Nanobody design against ribonuclease VapC

The target is the bacterial ribonuclease VapC: MLVLDTHVAVWWAGDPRRLGRAARARLAAAERLGIPAIVFWEIALLVRKRKLDLGMPVSAWTQAIQTVPRVEALPLTPEIAVRADELEMHHDPADRFIVATALRHGAPLVSKDRLMRSLRFVETIW

The starting nanobody, numbered sequentially like the target: QVQLQESGGGLVQAGGSLRLSCAASGSIADAPFMGWYRQAPGKQREFVAISSPIIIYAAGSVKGRFTISRDNAKNTVYLQMNSLEPEDTAVYYCNVNINNKRYWGQGTQVTVSA

Co-folded model of the target and the binder:
Amino acid sequence: MLVLDTHVAVWWAGDPRRLGRAARARLAAAERLGIPAIVFWEIALLVRKRKLDLGMPVSAWTQAIQTVPRVEALPLTPEIAVRADELEMHHDPADRFIVATALRHGAPLVSKDRLMRSLRFVETIW
Amino acid sequence: QVQLQESGGGLVQAGGSLRLSCAASGSIADAPFMGWYRQAPGKQREFVAISSPIIIYAAGSVKGRFTISRDNAKNTVYLQMNSLEPEDTAVYYCNVNINNKRYWGQGTQVTVSA
Repeated sequence: MLVLDTHVAVWWAGDPRRLGRAARARLAAAERLGIPAIVFWEIALLVRKRKLDLGMPVSAWTQAIQTVPRVEALPLTPEIAVRADELEMHHDPADRFIVATALRHGAPLVSKDRLMRSLRFVETIW
Repeated sequence: QVQLQESGGGLVQAGGSLRLSCAASGSIADAPFMGWYRQAPGKQREFVAISSPIIIYAAGSVKGRFTISRDNAKNTVYLQMNSLEPEDTAVYYCNVNINNKRYWGQGTQVTVSA
């Protein structure tokens, strides 16, 4: 399984040419792609703030992406939420939930974000 | 210049079928997303369907009746509309999204009579 952060999920679904070469190759080969539940909230926020245009309503995007083979929405459980607060990383709550979700599934995180890629306790791909 | 050209609209009786086409040209010809929206009189423009390499999806109100497909060699998207209902009466717009900017066609009228 690979876990996708917010921008990777959007780029993979919409314009894969924006992905890093290694990330694109790994996403194409993976049997399971996990999207943390918090990613859907971040996408909705970015669309509302007009910082992102999906070309379709957020609700339709959310339904559509879950019909794609290999894609799983990964729930934000109480255990993940508690773990997110315990991580020794930067304060952004969404980033904490994404990393905690990846750790819960023992999965690498696909991310361009330099702060995410600097973490020593989670494998990152870009 | 118009870079999206819709065709195939018209008048049809309830239960009938139509096939809409939209050809993209110029700088938007290779856009990964092509889709359809519609606007009924007195209503807001609403999403109908979208096609990309990863996502092929139709809105719940038309799911099972409308099918989107794409011919990449012609940079053309199609909307096959079956089992048409009077509530499907609207102007149908092709759209493309590139770099957070939307491009729209002129629209084609679909009228479904009882």

Nothing here is measured; all structures and binding effects are computational predictions.

1. Problem: Does the R102N variant show enhanced predicted affinity over the starting design, our first baseline? Solution: No, diminished. In the binder's CDR3, Arg102 forms a salt bridge with the target's Asp53 and rests against Gly55, both in a loop. The shorter, neutral Asn102 keeps only a hydrogen bond to Asp53, probably a poor substitute for the charge pairing. The baseline stays.

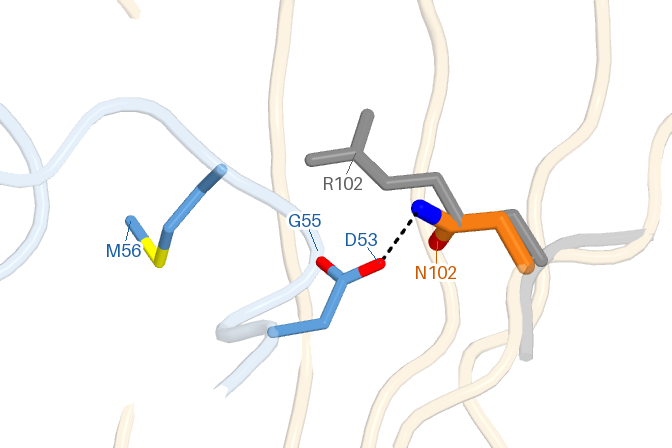
R102N beside target Asp53, Gly55 and Met56, with the old side chain in gray, the new in orange and target residues in blue. The close-ups each come from a single predicted structure, whose polar contacts are dashed; the text goes by what most predictions agree on, which may be fewer bonds.

2. Problem: Determine whether predicted binding rises after I54F/Y57H/R102Y. Solution: No, it falls steeply, and the variant is dropped. In the baseline's CDR2, Ile54 touches target Trp12, Ala13 and Val68, while Tyr57 lies along the helix bearing Ala60, Gln63 and Ala64, hydrogen bonding to Gln63. Both change along with the salt-bridging arginine. The variant cannot be placed reliably, so its contacts are unknown and no single mutation can be blamed.

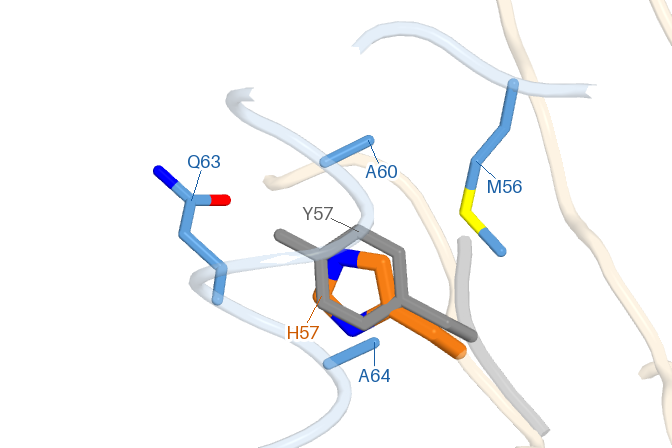
Y57H near target Met56, Ala60, Gln63 and Ala64.

3. Problem: Assess whether I50L/Y57N/R102G damages predicted binding to the target. Solution: It does; binding suffers badly, and the baseline stands. The binder's Ile50, in CDR2, normally sits against target Met56. Leucine reshapes that side chain, while the other mutations remove an aromatic ring and a positive charge. Together these may leave too little to hold the target, but there is no trustworthy model of the complex to check.

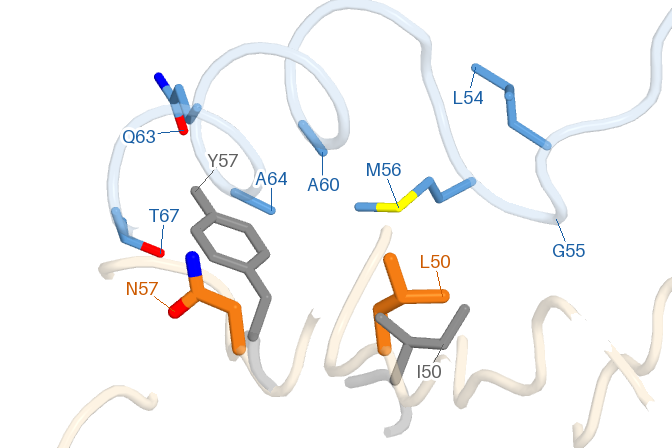
Y57N and I50L near target Gly55, Met56, Gln63 and Ala64.

4. Problem: Rate the predicted effect of R102Q: helps, hurts, or neutral? Solution: Hurts. Longer than asparagine, the binder's Gln102 both hydrogen bonds to target Asp53 and retains the contact with Gly55. What it cannot supply is the salt bridge, which suggests that charge matters here beyond reach alone. Arginine stays.

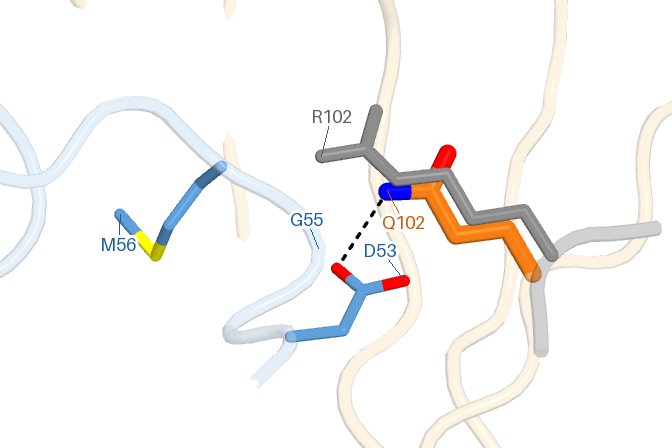
R102Q beside target Asp53, Gly55 and Met56.

5. Problem: Where does the F33T/I50P/I54Y/R102W variant stand relative to the baseline in predicted binding? Solution: Far behind, so it is discarded. The binder gives up the CDR1 ring of Phe33, which touches target Gly14, as well as both contacting isoleucines and the arginine. Proline can disrupt a strand, and tyrosine may crowd the site by target Trp12, but with the binding geometry uncertain these remain guesses.

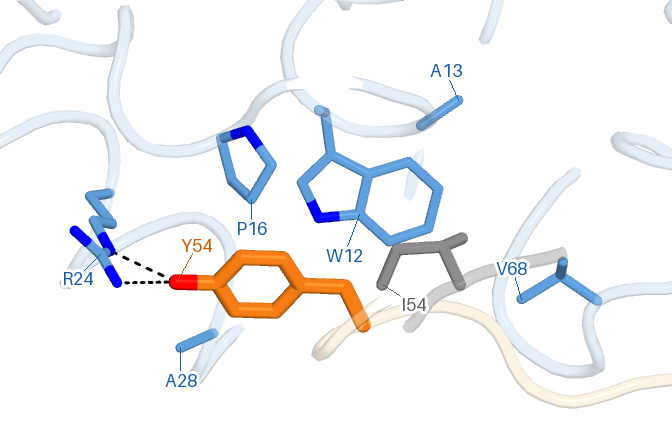
I54Y among target residues including Trp12, Ala13 and Val68.

6. Problem: Does the Y57W variant show enhanced predicted affinity over the baseline? Solution: Yes, enhanced. The binder's Trp57 gives up tyrosine's hydrogen bond to target Gln63 and its contact with Ala60, but still covers Gln63 and Ala64 and now reaches Met56 and Thr67. Nearby, binder Ile55 also picks up Met56. Broad ring coverage of this helix seems to be worth more than the hydrogen bond. This variant becomes the baseline.

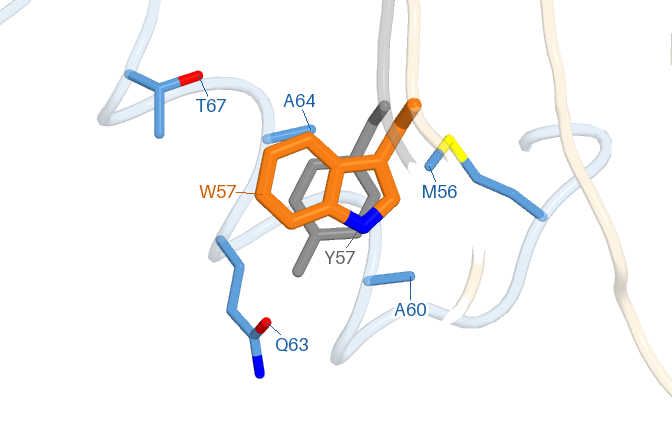
Y57W near target Met56, Ala60, Gln63, Ala64 and Thr67.

7. Problem: Determine whether predicted binding rises after S52Q. Solution: No, it stays about flat. In the binder's CDR2, Ser52 hydrogen bonds to the backbone of target Ala13, whereas the longer Gln52 leans on Gly14 instead. The loss and gain apparently offset each other, and the mutation is not kept.

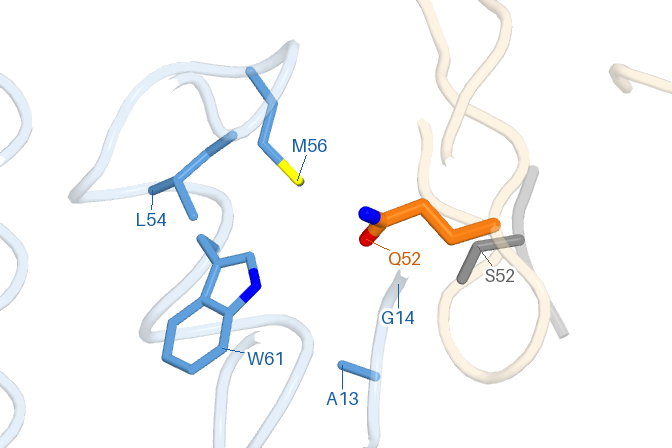
S52Q near target Ala13, Gly14, Leu54, Met56 and Trp61.

8. Problem: Assess whether D30I/I54V/N97L/R102S damages predicted binding. Solution: It does; binding suffers. In CDR1, the binder's Ile30 makes a backbone hydrogen bond to target Arg17, which aspartate only grazed, and in CDR2 Val54 keeps isoleucine's partners. In CDR3, Leu97 trades a hydrogen bond to target Asp53 and contact with Gly55 for packing against Asp53 and Leu54. Binder Ser102 offers Asp53 only a hydrogen bond. The missing salt bridge is a plausible cause, though it is not isolated here. None of these mutations is adopted.

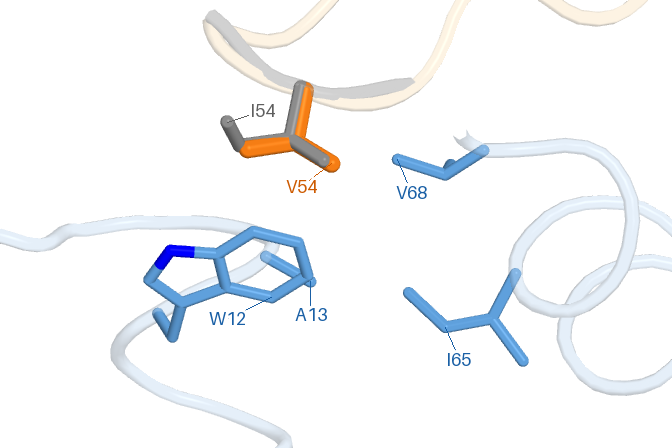
I54V beside target Trp12, Ala13, Ile65 and Val68.

9. Problem: Rate the predicted effect of R102G: helps, hurts, or neutral? Solution: Hurts, severely. Without a side chain, the binder's Gly102 has no lasting hold on target Asp53 or Gly55. The damage spreads to CDR2, where Ile50 loses target Gly55 and Ile55 loses Met56. Arginine thus appears to steady the binder along this whole loop, and it remains in place.

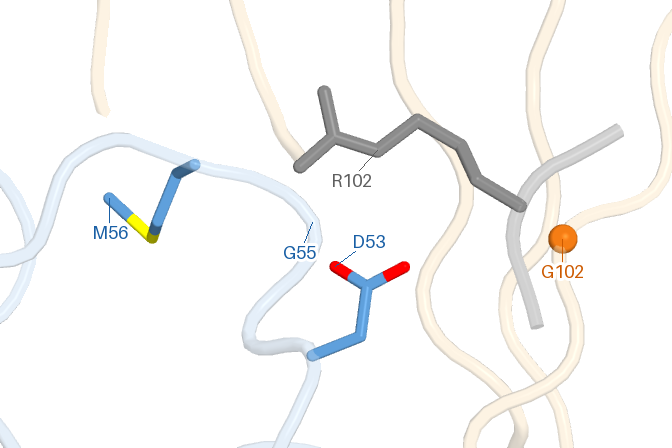
R102G beside target Asp53, Gly55 and Met56.

10. Problem: Where does the D30G/P32T/I54V variant stand relative to the baseline in predicted binding? Solution: Ahead, and it becomes the new baseline. The binder's Gly30 gains a backbone hydrogen bond to target Arg17, while Thr32 touches Gly14 and Asp15 as proline did. Binder Val54 keeps target Trp12, Ala13 and Val68 and adds a backbone-to-backbone hydrogen bond with Ala13. Arg102 slips off target Gly55 but retains its salt bridge. Smaller side chains may let the backbones approach, although I54V also appears in variant 8 without that Ala13 bond, so the credit belongs to the set.

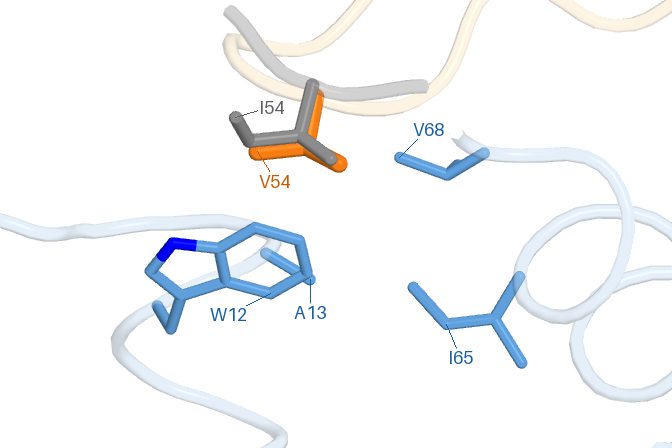
I54V near target Trp12, Ala13, Ile65 and Val68.

11. Problem: Does the G30K/I50Q/I55F/R102Y variant show enhanced predicted affinity over the baseline? Solution: No, diminished. The binder's Lys30 preserves the bond to target Arg17, and Gln50 adds hydrogen bonds to the backbone of target Leu54 and Gly55. Binder Phe55 extends isoleucine's hydrophobic contacts with Met56, Trp61, Ala64 and Ile65 to Val68. However, Tyr102 merely lies against target Asp53 and Gly55, and Val54 loses its bond to Ala13. The lost bond and salt bridge may outweigh the additions. The baseline is unchanged.

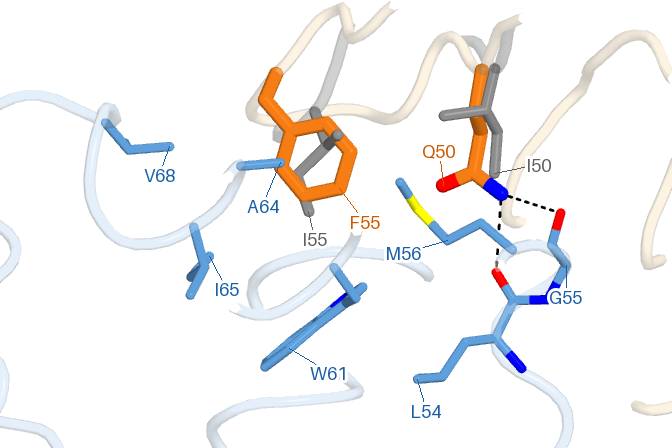
I55F and I50Q near target Leu54, Gly55, Met56, Trp61 and Val68.

12. Problem: Determine whether predicted binding rises after I55W/W57N/R102H. Solution: No, it falls sharply, and the variant is set aside. No dependable binding arrangement emerges. Tryptophan may be too bulky where the binder's Ile55 meets target Trp61 and Ile65, asparagine cannot cover the helix as Trp57 does, and a mostly neutral histidine is a weak partner for target Asp53. Any of these could contribute.

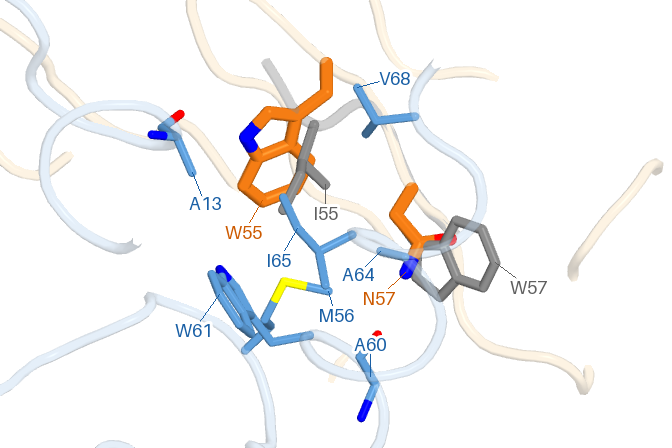
I55W and W57N, with the variant laid onto the earlier design's pose, near target Met56, Trp61, Ala64 and Ile65.

13. Problem: Assess whether I55M damages predicted binding. Solution: It does; binding suffers. The binder's Met55 still meets target Trp61, Ala64 and Ile65 but misses Met56. Its neighbour Val54 loses both target Val68 and the backbone bond to Ala13. Branched isoleucine probably braces this part of CDR2 better than flexible methionine, and it is retained.

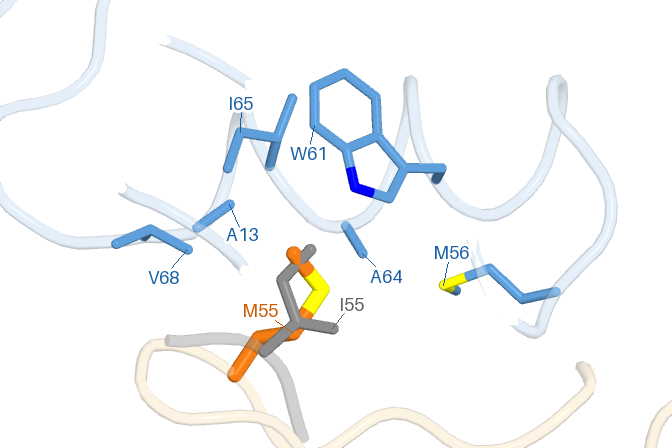
I55M near target Ala13, Met56, Trp61, Ala64, Ile65 and Val68.

14. Problem: Rate the predicted effect of T32S/S52T/P53Y/N97G: helps, hurts, or neutral? Solution: Helps, giving a new baseline. The binder's Thr52 hydrogen bonds to the backbone of target Ala13, which serine had by now almost left. Binder Tyr53 keeps proline's contacts with Gly14 and Pro16 and adds a backbone-to-backbone bond with Ala13; unlike proline, it has a backbone NH to donate. Meanwhile, Ser32 loses target Asp15 and only brushes Gly14, and Gly97 gives up a faint contact with target Asp53. The bonding around Ala13 likely explains the gain, though no mutation is tested alone.

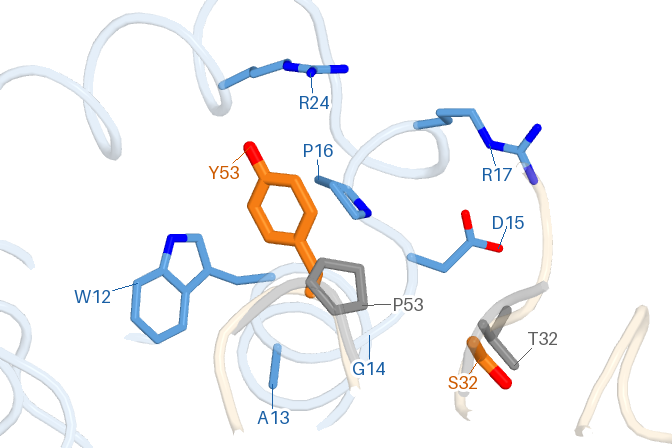
P53Y and T32S near target Ala13, Gly14, Asp15 and Pro16.

15. Problem: Where does the G30S variant stand relative to the baseline in predicted binding? Solution: About level. In this baseline the binder's Gly30 only skims target Arg17, and Ser30 does the same. A small side chain at the rim of the interface seems to matter little, and glycine stays.

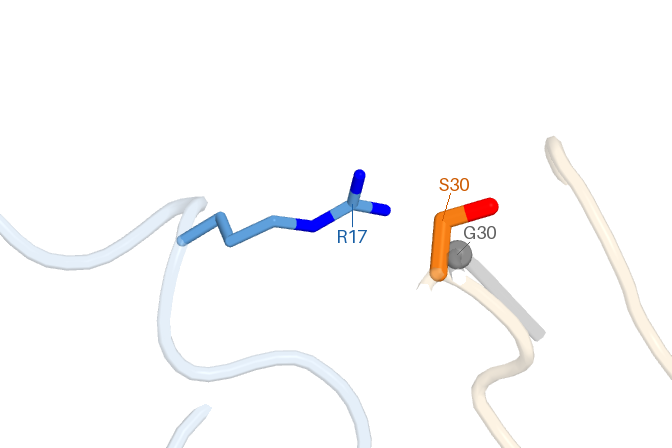
G30S beside target Arg17.

16. Problem: Does the A31L/S32T/I50T/Y53F variant show enhanced predicted affinity over the baseline? Solution: No, greatly diminished, so it is rejected. In CDR1, Leu31 and Thr32 add only glancing contact with target Asp15. Binder Thr50 keeps Met56 but loses Gly55, and Phe53 keeps Pro16 but loses Gly14 and the Ala13 bond. In the framework, Tyr37 loses its hydrogen bond to the backbone of target Gly55, and Phe47 leaves Met56 and Pro57. Binder Ile55 gains Met56, and Trp57 gains Pro57 and Ala60, apparently without compensating. The binder seems to shift as a whole, and the responsible mutation is unclear.

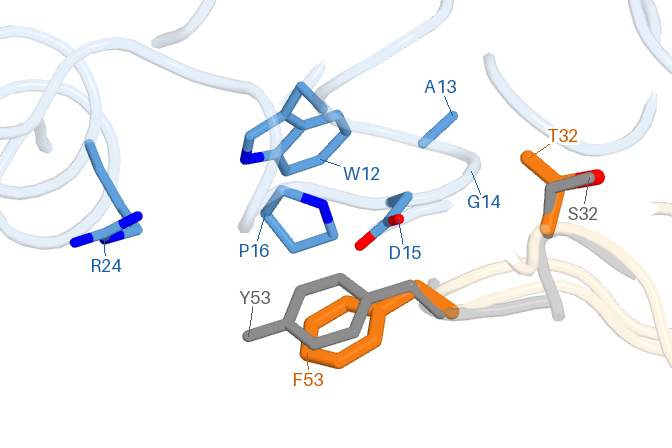
Y53F and S32T near target Ala13, Gly14, Asp15 and Pro16.

The best design is variant 14, which carries D30G/P32S/S52T/P53Y/I54V/Y57W/N97G and is predicted to bind far better than the start, with a confidently modelled interface: QVQLQESGGGLVQAGGSLRLSCAASGSIAGASFMGWYRQAPGKQREFVAISTYVIIWAAGSVKGRFTISRDNAKNTVYLQMNSLEPEDTAVYYCNVGINNKRYWGQGTQVTVSA

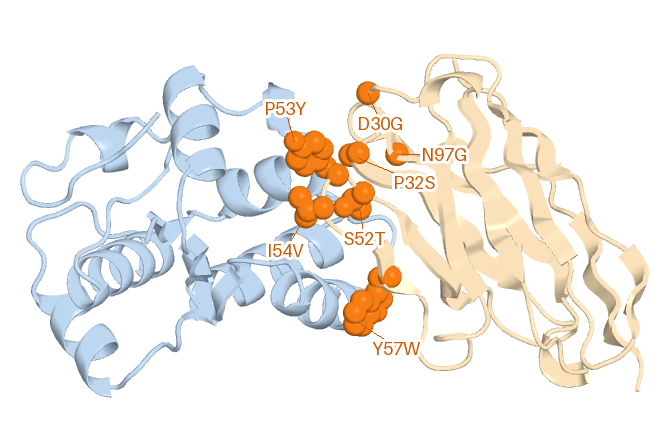
The final complex, with the target in pale blue, the binder in pale orange and side chains that differ from the start as orange spheres.

Along the target loop from Asp53 to Pro57, the predictions favor arginine at binder position 102 for a salt bridge to Asp53. The binder's Phe33, Phe47 and Ile50 supply hydrophobic cover for that loop, and Tyr37 bonds to the backbone of Gly55. On the following helix, they favor a broad tryptophan ring at binder position 57 and a branched isoleucine at 55.

Around target Ala13, the predictions favor a CDR2 that can bond to the backbone. Binder Thr52, Tyr53 and Val54 all do so, with Tyr53 also covering Gly14 and Pro16, and Val54 meeting Trp12 and Val68, though their separate contributions are unresolved. Binder position 30 accepts glycine or serine.

The clearest things to avoid are neutral replacements for the binder's Arg102 and methionine at 55. Smaller side chains at 57, aromatics at 54 or 55, and replacements for Ile50 also fare poorly, but only ever appear alongside other mutations. Above all, added contacts do not raise predicted binding in these variants when the salt bridge or the Ala13 backbone bonds are lost with them.